Side-chain changes in a nanobody against an ABM domain protein

The target was an ABM domain-containing protein from bacteria: MNMTTLLYAEIRLKADMKDEFLDLVNSPEGFPITKSKPGFISAETAISTDESGQNTFHLWEKWEKMEDFENYMQDPNRNPECEFMQKWGSTMDGPPKMIFPELLDL

The starting binder was a nanobody: QVQLQESGGGLVQAGGSLRLSCAASGNVLAVNVRGWYRQAPGKERELVASINSAGSTNYADSVKGRFTISRDNAKNTVYLQMNSLKPEDTAVYYCAAGFDLYGGDGFKDEDNYPYWGQGTQVTVSS

Co-folded model of the target and the binder:
């Protein structure tokens, strides 16, 4: 239970919403909150674009343990009903993929 | 951590009803989507029903109109009411819990659920 937790998230973006999505990620309610939480280790982010021009945001996060991620998810700014999450969700083309792969030591 | 425990499985005649329960304990406020999956012998595990914190539900086509997912937040428990059971519903039923930041169509991919119960057997005889 005390193993480093790896999160992968994949978020398809609505047409022409890449800049607004990223502005929200960089806003005080976005990634700065995530980085401030106890147990946050690191994140890698990327954008890919498919042949239709659709952008997808990719995120890998590491947390010291799953309980730290769980505590982060209880932040009021991560409530699905809050203003930030509604704005941020309005930039997405459907629900994110959000999985916790096993971290390998290769 | 979140722990999940299913109950209510058993043997029932075709056309009958069962109600499954899934009690959650531990860091229960961290999760905002709950689901039921099932796995029949020789088949892949499949989503049966899900419910998010706003009460929005999603159902597999094969169970629509017969199964109902609901939750009791005071008891941290979700239920699956299964009516008009068919032999094809025979499976191990698992409850799952996870994170839904978007709302709407719940999670269909079982990888999106980090927490799982041990399963409860439902057997529908003809």
């Amino acid at each position: 239970m005390n193993m480093t937790t790896l999160l992968y998230a994949e978020i398809r973006l609505k047409a022409d919403m890449k800049d607004e999505f990223l502005d929200l990620v960089n806003s005080p309610e976005g990634f700065p909150i995530t980085k401030s939480k106890p147990g946050f280790i690191s994140a890698e982010t990327a954008i890919s674009t498919d042949e239709s021009g659709q952008n997808t945001f990719h995120l890998w996060e590491k947390w010291e343990k799953m309980e730290d991620f769980e505590n982060y998810m209880q932040d009021p700014n991560r409530n699905p009903e809050c203003e930030f999450m509604q704005k941020w969700g309005s930039t997405m083309d459907g629900p994110p993929k959000m999985i916790f792969p096993e971290l390998l030591d290769l | 951590q979140v722990q999940l425990q299913e109950s209510g499985g058993g043997l029932v005649q075709a056309g009958g009803s069962l109600r499954l329960s899934c009690a959650a304990s531990g860091n229960v406020l961290a999760v905002n989507v709950r689901g039921w999956y099932r796995q029949a012998p020789g088949k892949e595990r499949e989503l049966v029903a899900s419910i998010n914190s706003a009460g929005s539900t999603n159902y597999a086509d094969s169970v629509k109109g017969r199964f109902t997912i609901s939750r009791d937040n005071a008891k941290n428990t979700v239920y699956l009411q299964m009516n008009s059971l068919k032999p094809e519903d025979t499976a191990v039923y698992y409850c799952a819990a996870g994170f839904d930041l978007y709302g709407g169509d719940g999670f269909k991919d079982e990888d999106n659920y980090p927490y799982w119960g041990q399963g409860t057997q439902v057997t529908v005889s003809s």

The site joined a helical stretch of the target, from Met66 to Gln74, to a loop and strand running from Met92 to Phe100. The binder's CDR3 loop covered its nonpolar parts with Phe99, Leu101, Tyr102 and Pro114, while Asn27 in CDR1 and Tyr115 in CDR3 hydrogen bonded to the target's Glu70. Numbering is sequential along each chain and follows no antibody scheme.

All structures and binding outcomes here were computed, and none was measured. Each trial altered the parent, meaning the best design up to that point.

Trial 1 made the CDR3 change P114E, and its predicted effect was to reduce binding greatly. The binder's Pro114 had rested against the target's Met66 and Phe100, whereas the variant could not be placed reliably. A charged carboxylate, which is costly to strip of water, probably suited this nonpolar patch poorly.

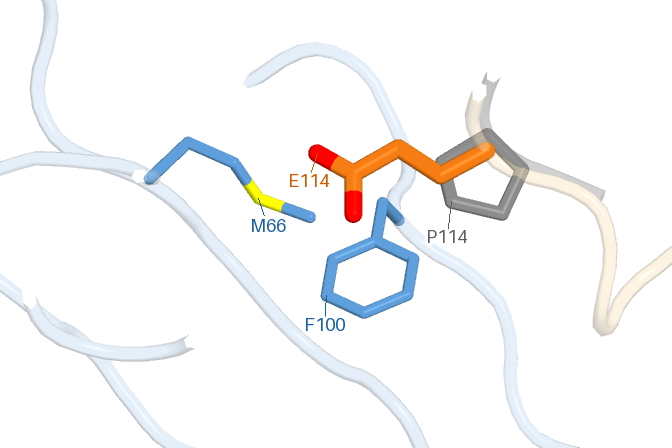
P114E near the target's Met66 and Phe100, laid onto the parent's pose, with the old side chain gray, the new one orange and target residues blue. Only one of the repeated predictions is pictured each time, with dashes for its possible hydrogen bonds; some don't hold up in repeat predictions, and the text doesn't count them.

Trial 2 combined Y102V, D111Y, P114M and Y115M, and this binder was predicted to engage the target far less tightly than the parent. The changes replaced the ring lying along the target's Gly89 to Pro96, the tyrosine bonded to Glu70, and side chains touching Ile99, Met66 and Phe100. No dependable pose emerged, and no single change could be blamed.

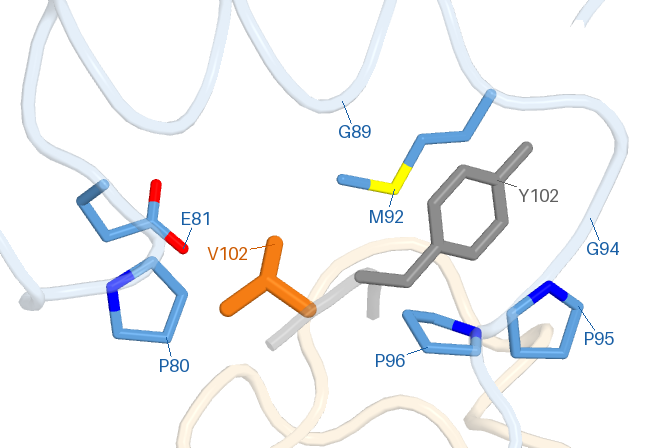
Y102V laid onto the parent's pose, near the target's Gly89, Met92 and Gly94 to Pro96.

In trial 3, with N112Q, the binder held the target more firmly in the prediction. Its Asn112 in CDR3 had hydrogen bonded to the backbone of the target's Met98. Glutamine, one methylene longer, lay against Lys97 instead. Elsewhere, the binder's Leu29 reached the target's Gln74 and its Leu101 left Met98. The extra length may have fitted better beside the strand. This variant became the parent.

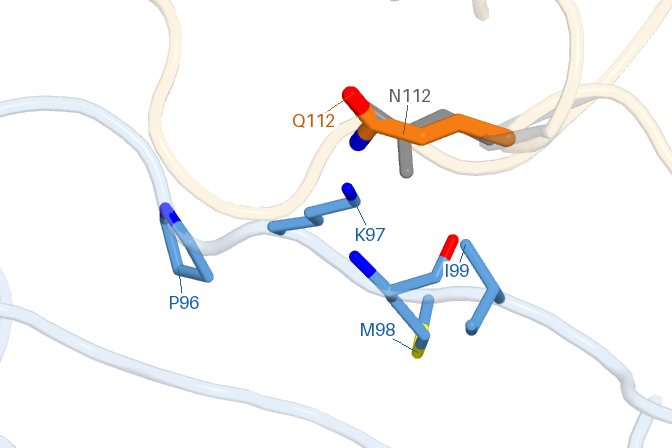
N112Q beside the target's Pro96, Lys97, Met98 and Ile99.

In trial 4, with A54R in place in CDR2, the target was predicted to be engaged about as well as by the parent. The binder's alanine had only grazed the target's Glu81, and arginine formed a salt bridge with it. Water may have offset the value of that pairing at the rim of the site. The change was not kept.

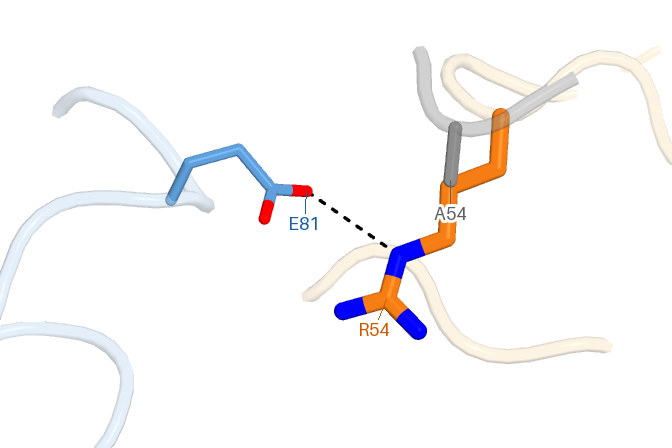
A54R beside the target's Glu81.

Taken on its own, Q112E in trial 5 appeared binding-neutral in the prediction. Glutamate kept the contact with the target's Lys97, added one with Met98 and hydrogen bonded to its backbone, while the binder's Asp109 gained a salt bridge to Lys97. Since glutamate and glutamine are similar in size, reach perhaps mattered more here than charge. Gln112 stayed.

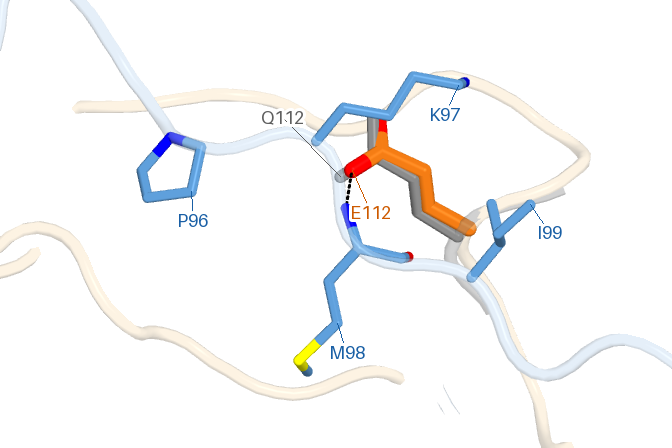
Q112E beside the target's Pro96, Lys97, Met98 and Ile99.

Trial 6 brought together A54E, L101I, D109E and Y115K, and their computed effect was to reduce binding sharply. In the parent, Leu101 had nestled against the target's Met73, Arg78 and Met85, and Tyr115 against Met66 and Glu70. The variant had no trustworthy pose. Losing those fits or placing an acid near the target's Glu81 could each have contributed.

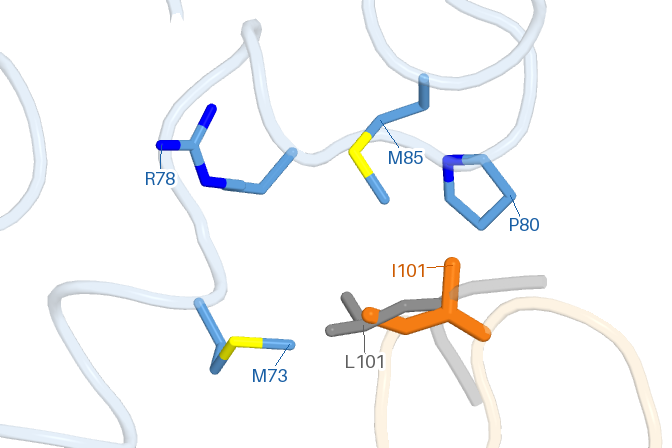
L101I near the target's Met73, Arg78, Pro80 and Met85.

The binder bearing F99I, in trial 7, was predicted to engage the target far less tightly than the parent. Its phenylalanine had spanned the target's Met66, Phe69, Met73, Met98 and Phe100, but isoleucine reached only Phe69 and Met98. The binder's Leu101 also lost Met85, and its Leu29 and Ala30 lost Gln74. Being nonpolar was apparently not enough, as this hollow seemed to need the breadth of an aromatic ring.

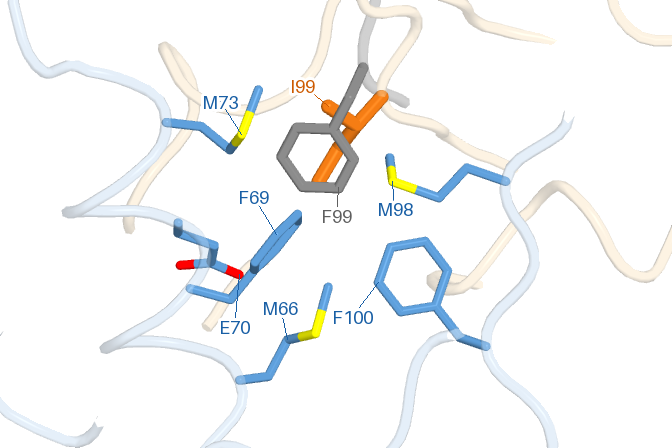
F99I among the target's Met66, Phe69, Glu70, Met73, Met98 and Phe100.

In trial 8, with S53K, L101I, Y102W and Q112V, the binder was predicted to hold the target much less firmly. The new lysine leaned on the target's Pro80, and tryptophan added hydrogen bonds to the backbone of Gly89 and Gly94. However, isoleucine exchanged the target's Met73 and Arg78 for Pro96 and Met98, and valine lost Lys97. The added bonds did not rescue the combination, and the cause of the loss remained unresolved.

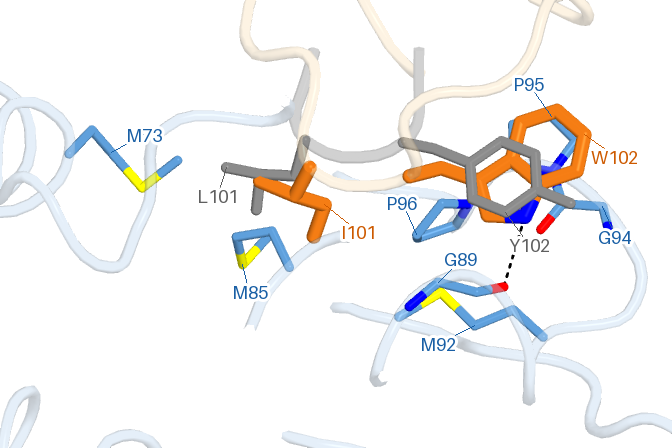
Y102W and L101I near the target's Met73, Met85, Gly89, Met92 and Gly94 to Pro96.

In trial 9, with L29Y, F99N, Y102H and D111Q in place, the target was predicted to be engaged far worse than by the parent. The model found no convincing arrangement for the complex. Putting a small polar amide where the binder's Phe99 had met methionines and phenylalanines was a plausible cause, though it was not tested alone.

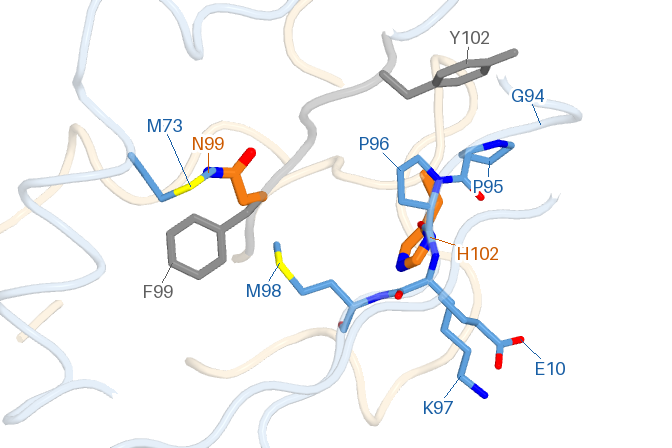
Y102H and F99N laid onto the parent's pose, near the target's Met73 and Gly94 to Met98.

Taken on its own, A30T in trial 10 appeared to disfavor predicted binding. The alanine, in CDR1, had sat against the target's Glu70 and Gln74, and threonine also touched Met73. Meanwhile, the binder's Leu29 lost Gln74 and its Tyr102 lost Pro95. The branched side chain may have been too bulky so close to the helix, nudging the binder out of position.

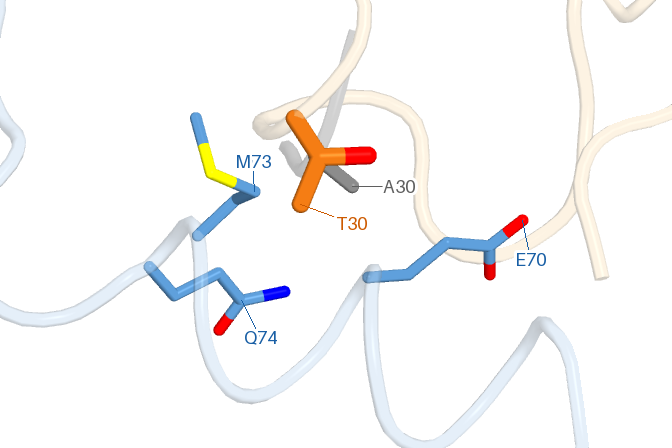
A30T against the target's Glu70, Met73 and Gln74.

Trial 11 combined L29K, A54R, D105P and F107Y, and their predicted effect was to improve binding. Lysine kept leucine's contact with the target's Gln74, and arginine this time hydrogen bonded to the backbone of Pro80. The new proline and tyrosine in CDR3 brushed the target's Pro95, where their predecessors had made no lasting contact. The binder's Leu101 and Gln112 also settled against Met98. Proline might have stiffened the loop, but no change could take sole credit, and A54R alone had been neutral. All four passed into the new parent.

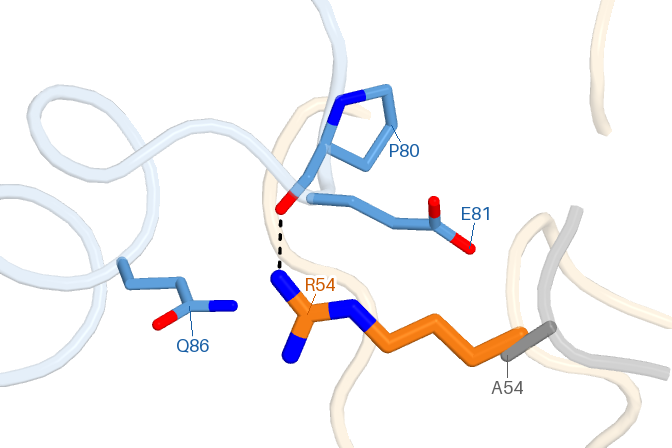
A54R near the target's Pro80, Glu81 and Gln86.

The binder bearing Y102W, in trial 12, was predicted to engage the target less tightly than this parent. Tryptophan covered the same target residues as tyrosine, namely Met92, Gly94, Pro95 and Pro96. However, the binder's Lys108 and Gln112 lost their hydrogen bonds to the backbone of Pro96 and Met98, respectively. The larger ring may have shifted CDR3 along the target's strand.

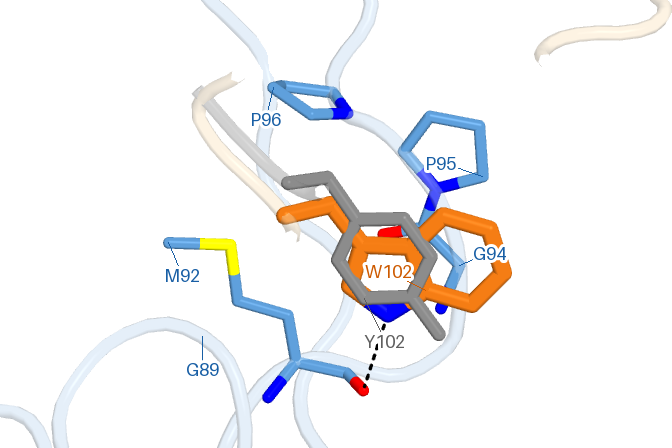
Y102W against the target's Gly89, Met92 and Gly94 to Pro96.

In trial 13, with A30S, the binder held the target about as firmly in the prediction. Serine touched the target's Glu70 and Gln74 just as alanine had. Set beside the threonine result, this suggested that the position tolerated a hydroxyl but not extra branching. Ala30 was retained.

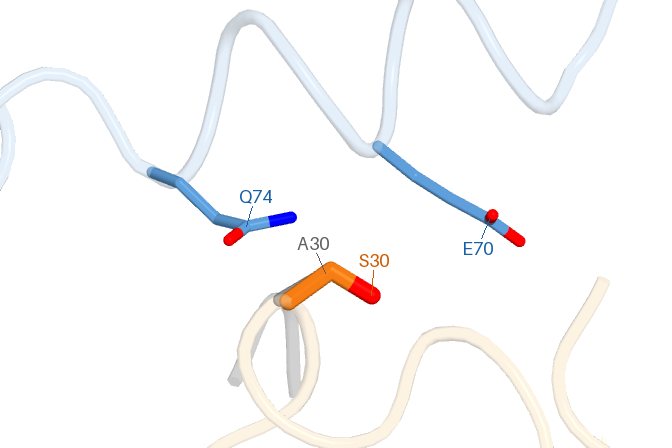
A30S against the target's Glu70 and Gln74.

In trial 14, with D111Y in place in CDR3, the target was predicted to be engaged far worse than by the parent. Aspartate had only skimmed the target's Lys97 and Ile99, while tyrosine pressed against Ile99. Yet the binder's Lys108 and Gln112 lost their bonds to the target's backbone, and Gln112 left Lys97. The ring probably displaced its neighbors, and losing a negative charge near Lys97 may have added to the cost.

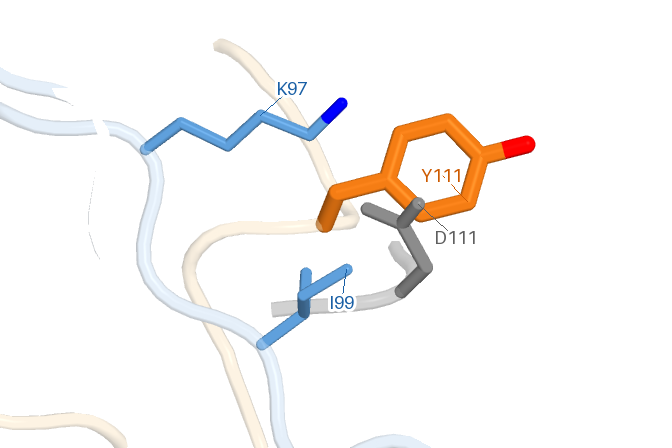
D111Y beside the target's Lys97 and Ile99.

Taken on its own, P114A in trial 15 appeared neutral for predicted binding. Alanine kept the target's Phe100 but lost Met66, and other CDR3 contacts shifted with no net effect. The proline ring therefore seemed dispensable, which pointed to charge or size as the trouble with glutamate earlier. The parent kept Pro114.

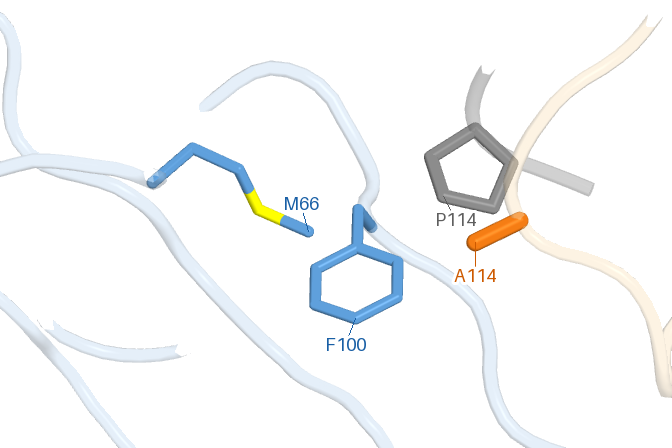
P114A near the target's Met66 and Phe100.

Trial 16 joined K29N, Y102N, D111Y and Y115F, and their modelled effect was to reduce binding greatly. Asn29 still touched the target's Gln74, but Asn102 lost Gly94 and Pro95 while gaining Gly89. Phe115, lacking a hydroxyl, could not hydrogen bond to Glu70. The backbone bonds made by the binder's Lys108 and Gln112 vanished again. D111Y alone had produced a large loss, so the cost of the other changes was unclear.

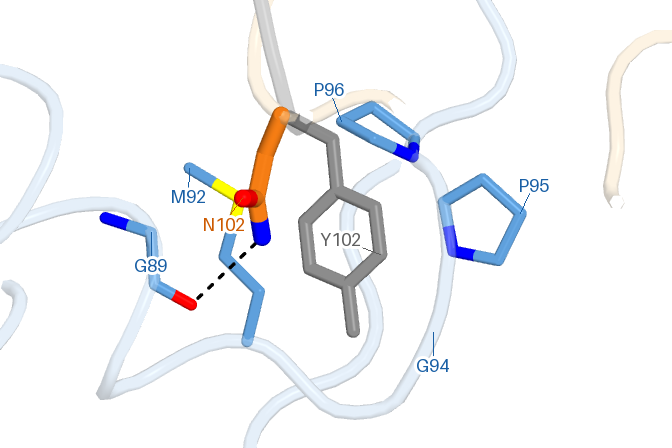
Y102N near the target's Gly89, Met92 and Gly94 to Pro96.

The binder bearing N27G, N32D, R54I and L101I, in trial 17, was predicted to engage the target far less tightly than the parent. Glycine gave up the hydrogen bonds from Asn27 to the target's Glu70, Asn71 and Gln74. Ile54 lost the bond to Pro80, Ile101 traded Met73 for Pro96, and Asp32 remained marginal. The binder's Lys29 and Ala30 also left Gln74, suggesting that CDR1 had loosened from the helix, although the changes could not be judged separately.

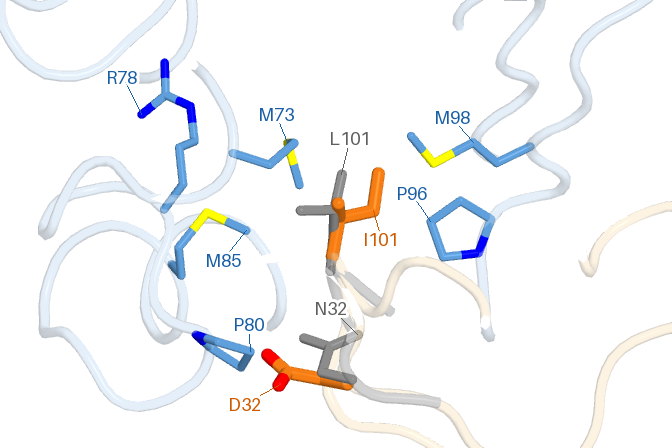
L101I and N32D near the target's Met73, Arg78, Pro80, Met85, Pro96 and Met98.

The best design overall came from trial 11 and carried L29K, A54R, D105P, F107Y and N112Q. It had a confidently modelled interface and was predicted to bind far better than the starting nanobody.

Its sequence was: QVQLQESGGGLVQAGGSLRLSCAASGNVKAVNVRGWYRQAPGKERELVASINSRGSTNYADSVKGRFTISRDNAKNTVYLQMNSLKPEDTAVYYCAAGFDLYGGPGYKDEDQYPYWGQGTQVTVSS

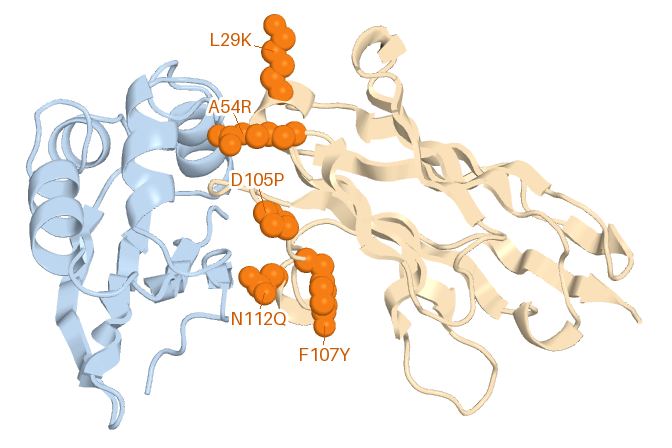
The whole final complex, with the target pale blue, the binder pale orange and side chains that differ from the start as orange spheres.

The predictions favored a nonpolar center, with the binder's Phe99 spreading its ring across the target's methionines and phenylalanines. Tyrosine suited position 102, along the target's Met92 to Pro96, better than tryptophan did. Leu101 lay against Met73 and Met85, and isoleucine there always fared poorly, though only alongside other changes. Around this center, the favored design used Asn27 and Tyr115 to hydrogen bond to the target's Glu70, and Arg54, Lys108 and Gln112 to bond to the target's backbone.

The predictions also favored glutamine or glutamate at binder position 112, alanine or serine at 30, and proline or alanine at 114. They argued against isoleucine at 99, threonine at 30, tyrosine at 111 and glutamate at 114, and against any added contact that came at the expense of its neighbors.